# Substitutions in an antibody Fv against the toxin RelE

The target was the addiction module toxin RelE from Pseudomonadota: MHIISRTKILQAQRDFTDCSGALEQWYRLTKRVQWQNFAEVKACFPAVDKVGDKYVFDVGGNKLRLIAAIHFNTGKVFVRAVMTHKAYDRGDWK

The starting Fv, numbered sequentially along each chain, was: VH: EVQLVESGGGVVQPGRSLRLSCAASEFTSDLYLDHWVRQAPGKGLEWVALIFEFINFIYYADSVKGRFTISRDNSKNTLYLQMNSLRAEDTAVYYCARWQLRVSPDDYPSEVWGQGTTVTVSS VL: EIVMTQSPAFMSATPGDKVNISCKASQDIGVFVNWYQQKPGEAAIFIIQEANKLQPGISPRFSGSGYGTDFTLTINNIESEDAAYYFCLQILHLPRTFGGGTKVEIK

All structures and binding changes described here were predicted by computer, not measured.

## VL phenylalanine 32 to leucine and arginine 96 to tyrosine

There was reason to expect that these two substitutions made binding stronger. In CDR-L1, Leu32 kept the ring's contacts with target Phe38 and Ala39 and added Lys42. In CDR-L3, Arg96 had lacked a steady partner, while Tyr96 grazed target Lys42 and Pro46. Removing a positive charge near that lysine may have helped. This mutant became the current lead.

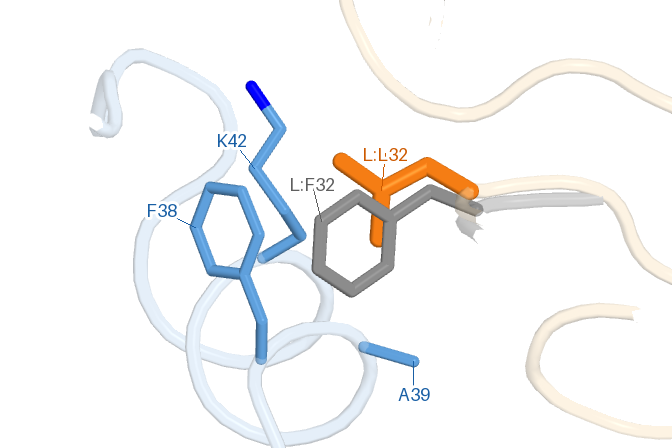
VL phenylalanine 32 (gray, overlaid on the new pose) to leucine (orange), with target Phe38, Ala39 and Lys42 in blue. Only one of the repeated predictions is pictured each time, with dashes for its possible hydrogen bonds; the description keeps to bonds found in a majority of the models.

## VH leucine 31 to phenylalanine

Following this substitution, RelE was predicted to be bound far worse than by the current lead. The CDR-H1 ring lay against target Leu29 and Arg32 as leucine had, but neighboring VH Asp30 lost its salt bridge to Arg32. The extra bulk probably disturbed that charge pair.

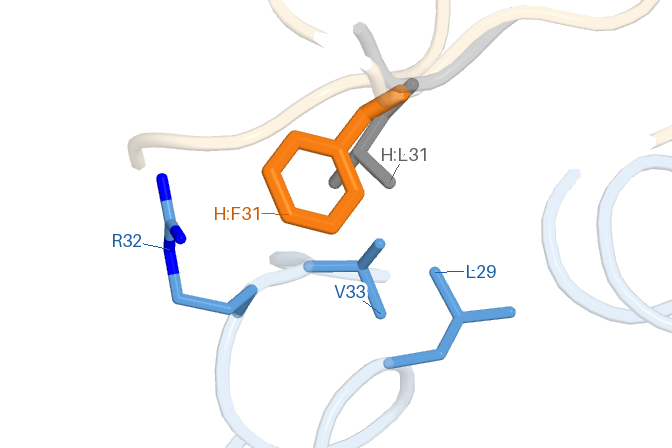
VH leucine 31 to phenylalanine, with target Leu29, Arg32 and Val33.

## VH leucine 31 to tyrosine and VL leucine 94 to methionine

Versus the current lead, this double mutant was predicted to bind worse. VH Tyr31 still met target Leu29 and Arg32, and VL Met94 still met target Pro46. The VH Asp30 salt bridge vanished again, casting suspicion on the aromatic ring, although methionine's effect was not separated.

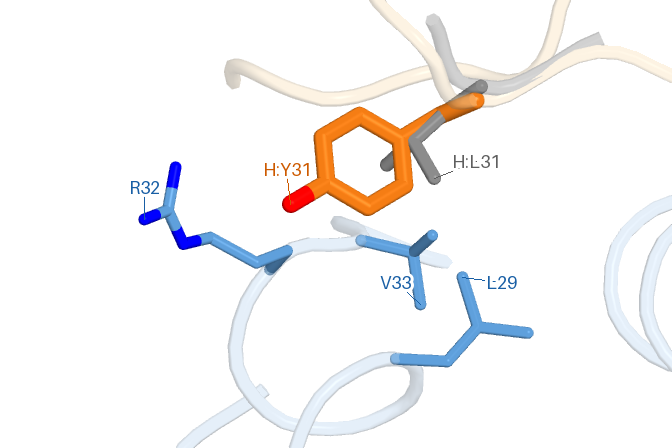
VH leucine 31 to tyrosine, beside target Leu29, Arg32 and Val33.

## VH valine 103 to tyrosine and VL glutamine 49 to aspartate

The pair was evaluated for its effect on binding, and the prediction was strongly unfavorable. VH Val103 had skimmed target Arg32, Val33 and Gln34, while framework residue VL Gln49 had hydrogen-bonded to target Asn37 and touched Ala39. The mutant could not be placed reliably on RelE, so the cause stayed unclear.

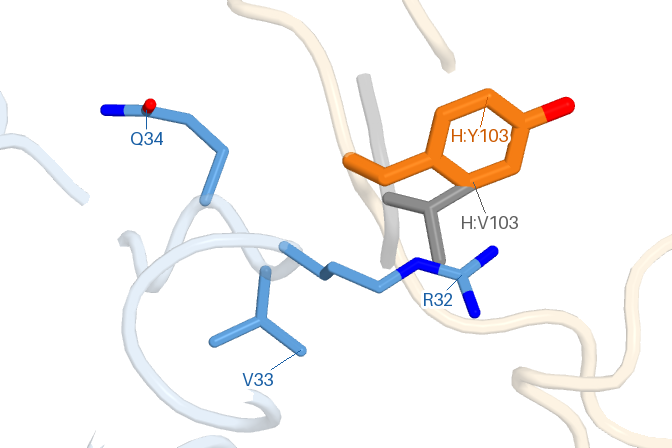
VH valine 103 to tyrosine, with target Arg32, Val33 and Gln34.

## VH proline 105 to leucine

Scoring proline 105 to leucine suggested unchanged binding in the model. The CDR-H3 proline had rested against target Gln34, whereas leucine only brushed Gln34 and Gln36. Close contact here seemed dispensable, but the current lead kept its proline.

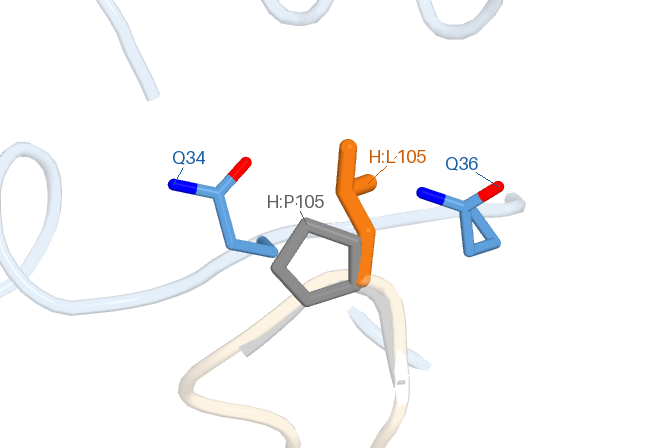
VH proline 105 to leucine, near target Gln34 and Gln36.

## VH isoleucine 55 to proline and arginine 102 to methionine

There was reason to expect that these substitutions made binding much weaker. VH Ile55 had contacted target Leu29 and Phe45. VH Arg102 had lain along target Gln34, Gln36 and Glu40, with a backbone hydrogen bond to Gln34 and a salt bridge to Glu40. No trustworthy pose emerged for the mutant. Methionine cannot form that bridge and proline may have distorted CDR-H2, so either could have been responsible.

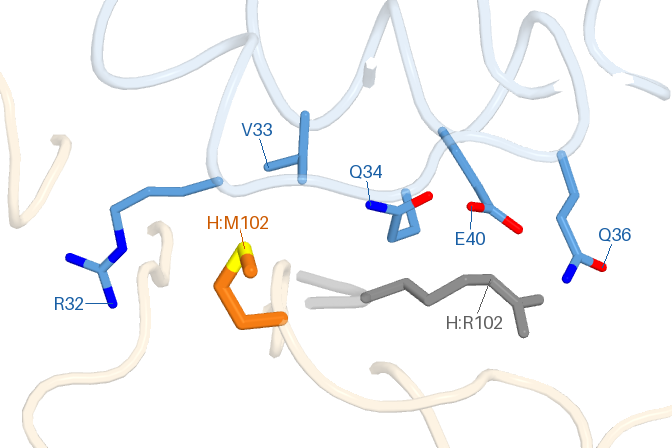
VH arginine 102 to methionine, overlaid on the earlier pose, with target Gln34, Gln36 and Glu40.

## VL leucine 32 to phenylalanine

Following this reversion, the target was expected to be bound worse than by the current lead. Both side chains reached target Phe38, Ala39 and Lys42, but with the ring, VL Glu50 lost its contact with target Asn37 and its hydrogen bond to the Phe38 backbone. Because VL Tyr96 remained, the comparison isolated a benefit of leucine, perhaps that it left its neighbors more room.

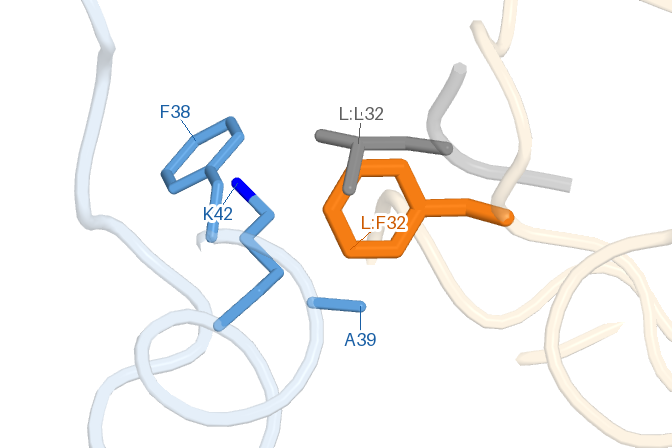
VL leucine 32 to phenylalanine, with target Phe38, Ala39 and Lys42.

## VL leucine 32 to isoleucine and leucine 92 to asparagine

Versus the current lead, this mutant was predicted to bind better. VL Ile32 retained target Phe38, Ala39 and Lys42, and VL Asn92 preserved a backbone hydrogen bond to Lys42. Elsewhere, VH Phe54 gained target Arg28. A polar amide may suit the nearby lysine, but neither substitution could be credited alone. Both were carried forward.

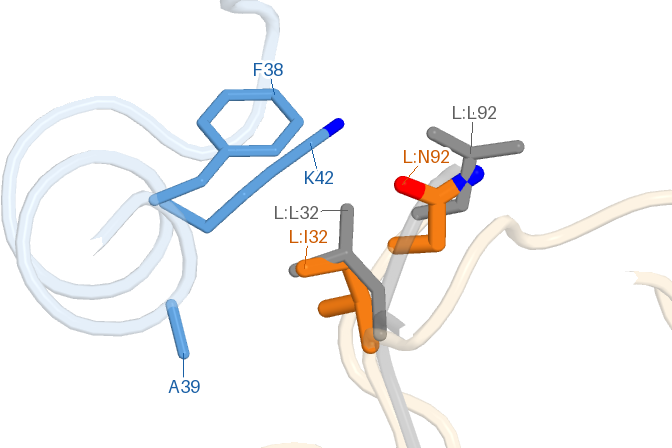
VL leucine 32 to isoleucine and leucine 92 to asparagine, with target Phe38, Ala39 and Lys42.

## VH phenylalanine 54 to tyrosine

This substitution was evaluated for its effect on binding, and the computed call was neutral. The CDR-H2 ring stayed on target Leu29 and traded Arg28 for Arg32, apparently an even exchange of one arginine for another. Phenylalanine was retained.

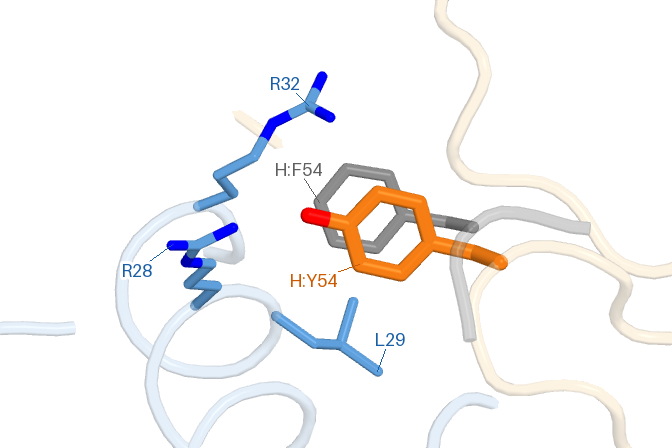
VH phenylalanine 54 to tyrosine, beside target Arg28, Leu29 and Arg32.

## VH valine 103 to serine

Scoring valine 103 to serine suggested no change in predicted binding. Both CDR-H3 residues only skimmed target Arg32, Val33 and Gln34, so there was probably little hydrophobic contact to lose. The current lead stood.

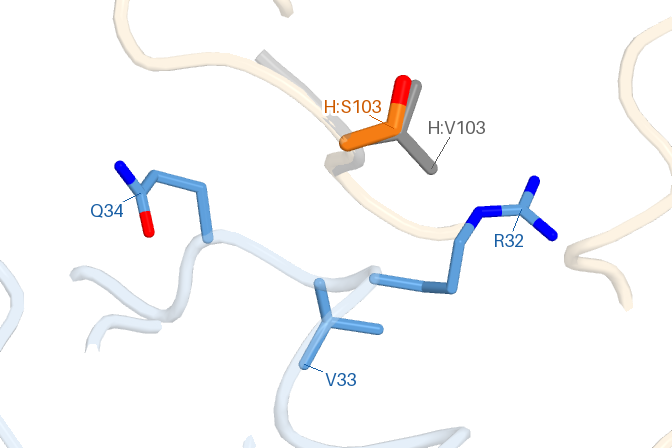
VH valine 103 to serine, near target Arg32, Val33 and Gln34.

## VH aspartate 107 to glycine

There was reason to expect that this substitution made binding neither stronger nor weaker. Neither residue held a lasting contact with RelE, which suggested that this CDR-H3 charge contributed little. Glycine was not adopted.

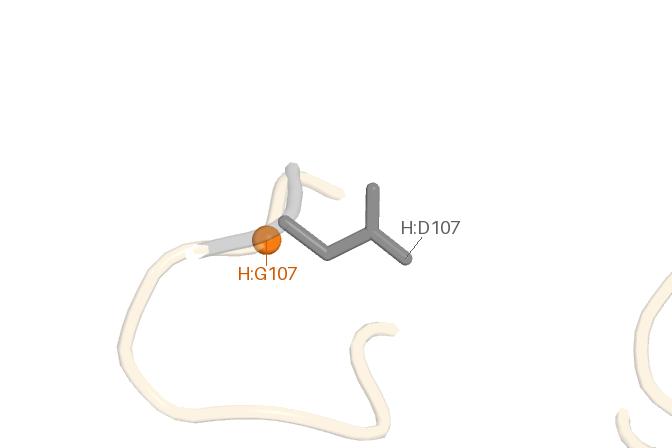
VH aspartate 107 to glycine, with no target residue near enough to draw.

## VH serine 29 to threonine

Following this substitution, RelE was predicted to be bound about as well as by the current lead. Serine in CDR-H1 had grazed target Arg32, and threonine made no steady contact. So faint a touch appeared expendable, and serine stayed.

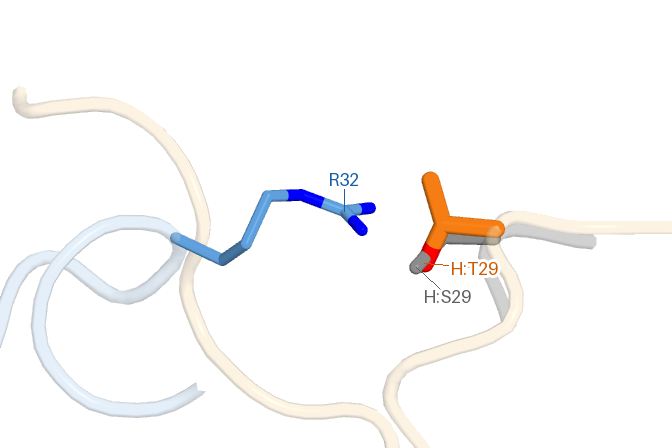
VH serine 29 to threonine, with target Arg32.

## VH phenylalanine 52 to asparagine and proline 109 to valine

Versus the current lead, this mutant bound far worse in the model. VH Phe52 had covered target Leu29 and Cys44, whereas Asn52 offered only a hydrogen bond to the Cys44 backbone. VH Val109 touched target Glu40 as proline had, and the VH Asp30 salt bridge was lost. Uncovering the hydrophobic patch was a likely cause, though losing proline could also have loosened CDR-H3.

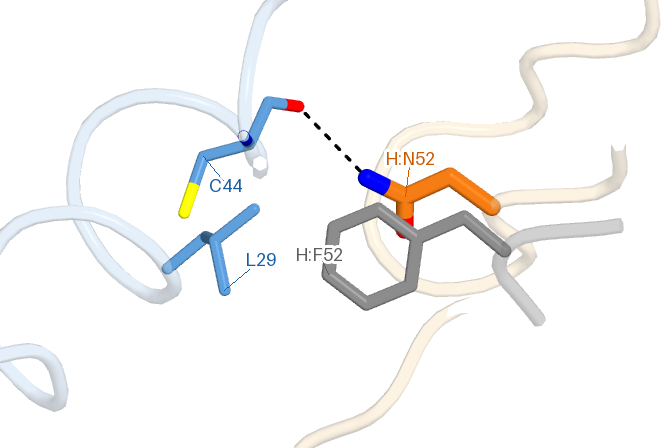
VH phenylalanine 52 to asparagine, with target Leu29 and Cys44.

## VL isoleucine 91 to valine and tyrosine 96 to phenylalanine

These substitutions were evaluated together, and the predicted effect on binding was unfavorable. Each trimmed a CDR-L3 side chain and shed a light contact. VL Val91 kept target Lys42 but lost Ala39, while VL Phe96 kept target Pro46 but lost Lys42. The missing methyl or hydroxyl may have mattered, but such faint contacts gave no firm explanation.

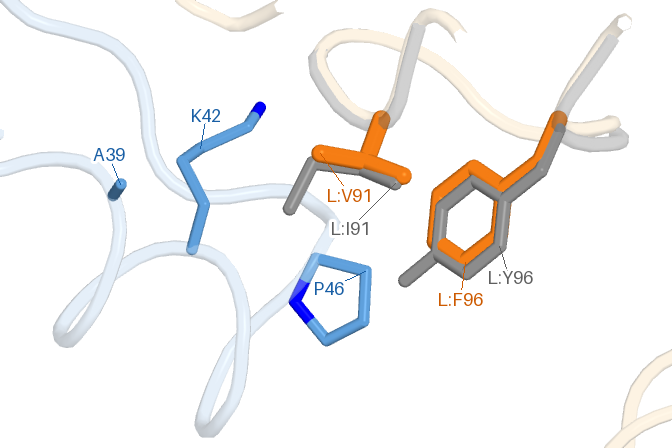
VL isoleucine 91 to valine and tyrosine 96 to phenylalanine, with target Ala39, Lys42 and Pro46.

## VH asparagine 56 to tyrosine and proline 109 to glutamate

Scoring this pair suggested much poorer modelled binding. VH Asn56 had only brushed target Gln25, and VH Pro109 had sat against target Glu40. The mutant had no dependable pose. Repulsion between the two glutamates was plausible, but the bulky tyrosine could not be ruled out.

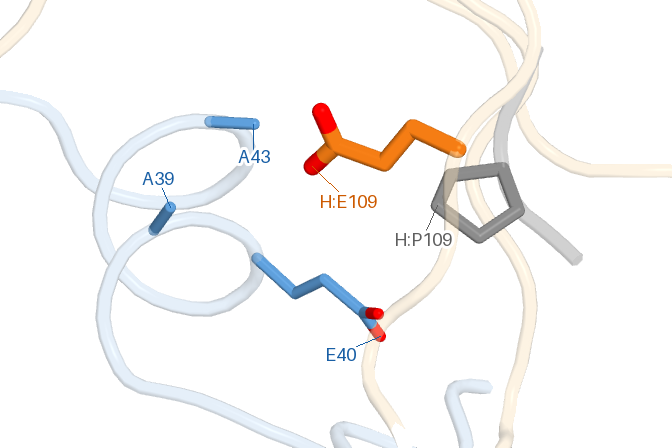
VH proline 109 to glutamate, overlaid on the earlier pose, with target Ala39, Glu40 and Ala43.

## VH leucine 33 to phenylalanine

There was reason to expect that leucine 33 to phenylalanine made binding weaker. The CDR-H1 ring kept target Ala43 and added Cys44, but VH Phe52 lost Cys44, and VL Gln49 and Lys53 lost interactions with target Asn37. The larger residue seemed to gain its contact by crowding out others.

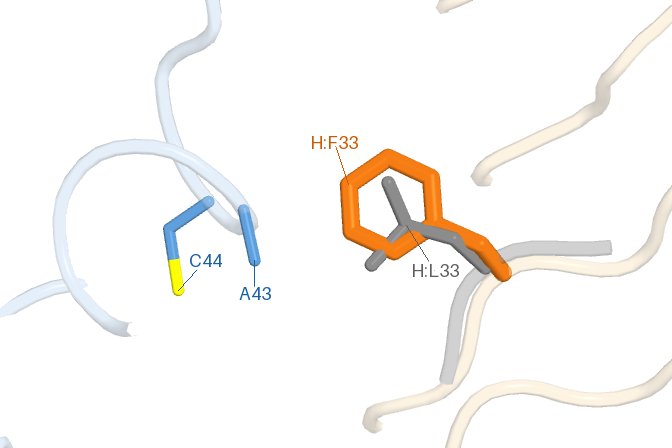
VH leucine 33 to phenylalanine, beside target Ala43 and Cys44.

## VH leucine 101 to glycine

Following this substitution, the target was expected to be bound far worse than by the current lead. Leucine had pressed against target Cys44, and glycine made no steady contact. VH Trp99 picked up target Ala43 and Cys44, apparently without compensating. Glycine probably left a cavity or made CDR-H3 too flexible.

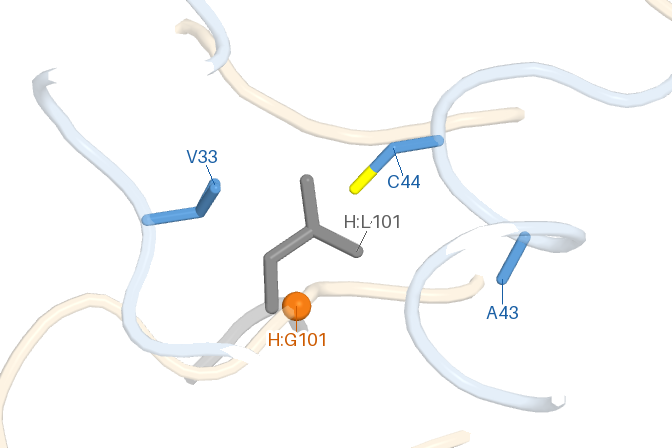
VH leucine 101 to glycine, with target Val33, Ala43 and Cys44.

## VH leucine 33 to isoleucine

Versus the current lead, this mutant was predicted to bind better. Isoleucine touched target Ala43 more lightly than leucine had, while VH Trp99 settled against that alanine and VH Leu31 lost target Leu29. The different branching may have made room for tryptophan. The substitution was kept.

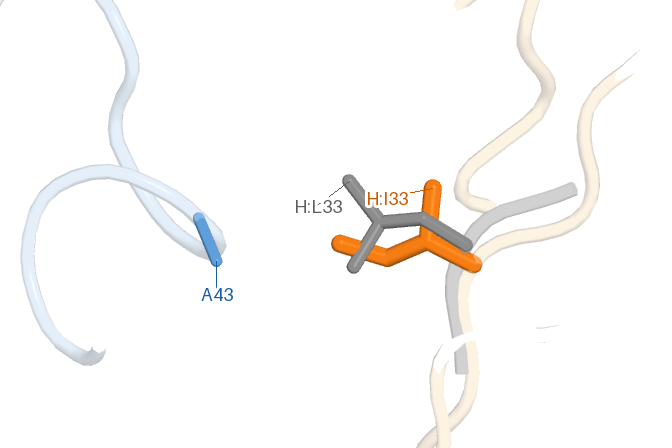
VH leucine 33 to isoleucine, beside target Ala43.

## The resulting design

The best design combined VH Ile33 with VL Ile32, Asn92 and Tyr96. It was predicted to bind far better than the start, with moderate confidence in its modelled interface.

Its sequence was: VH: EVQLVESGGGVVQPGRSLRLSCAASEFTSDLYIDHWVRQAPGKGLEWVALIFEFINFIYYADSVKGRFTISRDNSKNTLYLQMNSLRAEDTAVYYCARWQLRVSPDDYPSEVWGQGTTVTVSS VL: EIVMTQSPAFMSATPGDKVNISCKASQDIGVIVNWYQQKPGEAAIFIIQEANKLQPGISPRFSGSGYGTDFTLTINNIESEDAAYYFCLQINHLPYTFGGGTKVEIK

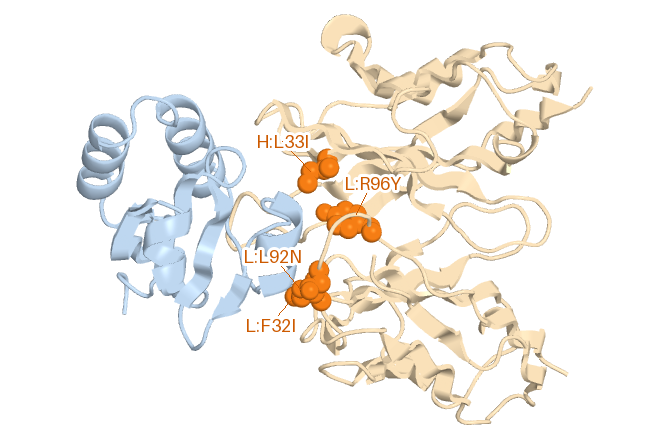
The whole final complex, with RelE pale blue, the Fv pale orange and side chains that differ from the start as orange spheres.

## What RelE wanted from a binder

The predictions favored hydrophobic cover over target Leu29, Ala43 and Cys44, supplied by aromatic VH Phe52, Phe54 and Trp99 and aliphatic VH Ile55 and Leu101. Complementary charges flanked this patch, with VH Asp30 facing target Arg32 and VH Arg102 facing target Glu40. Polar VL Gln49, Glu50 and Asn92 supplied hydrogen bonds along target Asn37 to Lys42. Branched aliphatic side chains were preferred at VH 31, VH 33 and VL 32, while VH 29, 103, 105 and 107 each tolerated a substitution without benefit.

The predictions argued against aromatic rings at VH 31, VH 33 and VL 32, and against removing the VH Leu101 side chain. Less certainly, because the evidence came from paired substitutions, they disfavored a small polar residue at VH 52, loss of the VH Arg102 charge, and acidic residues at VH 109 or VL 49.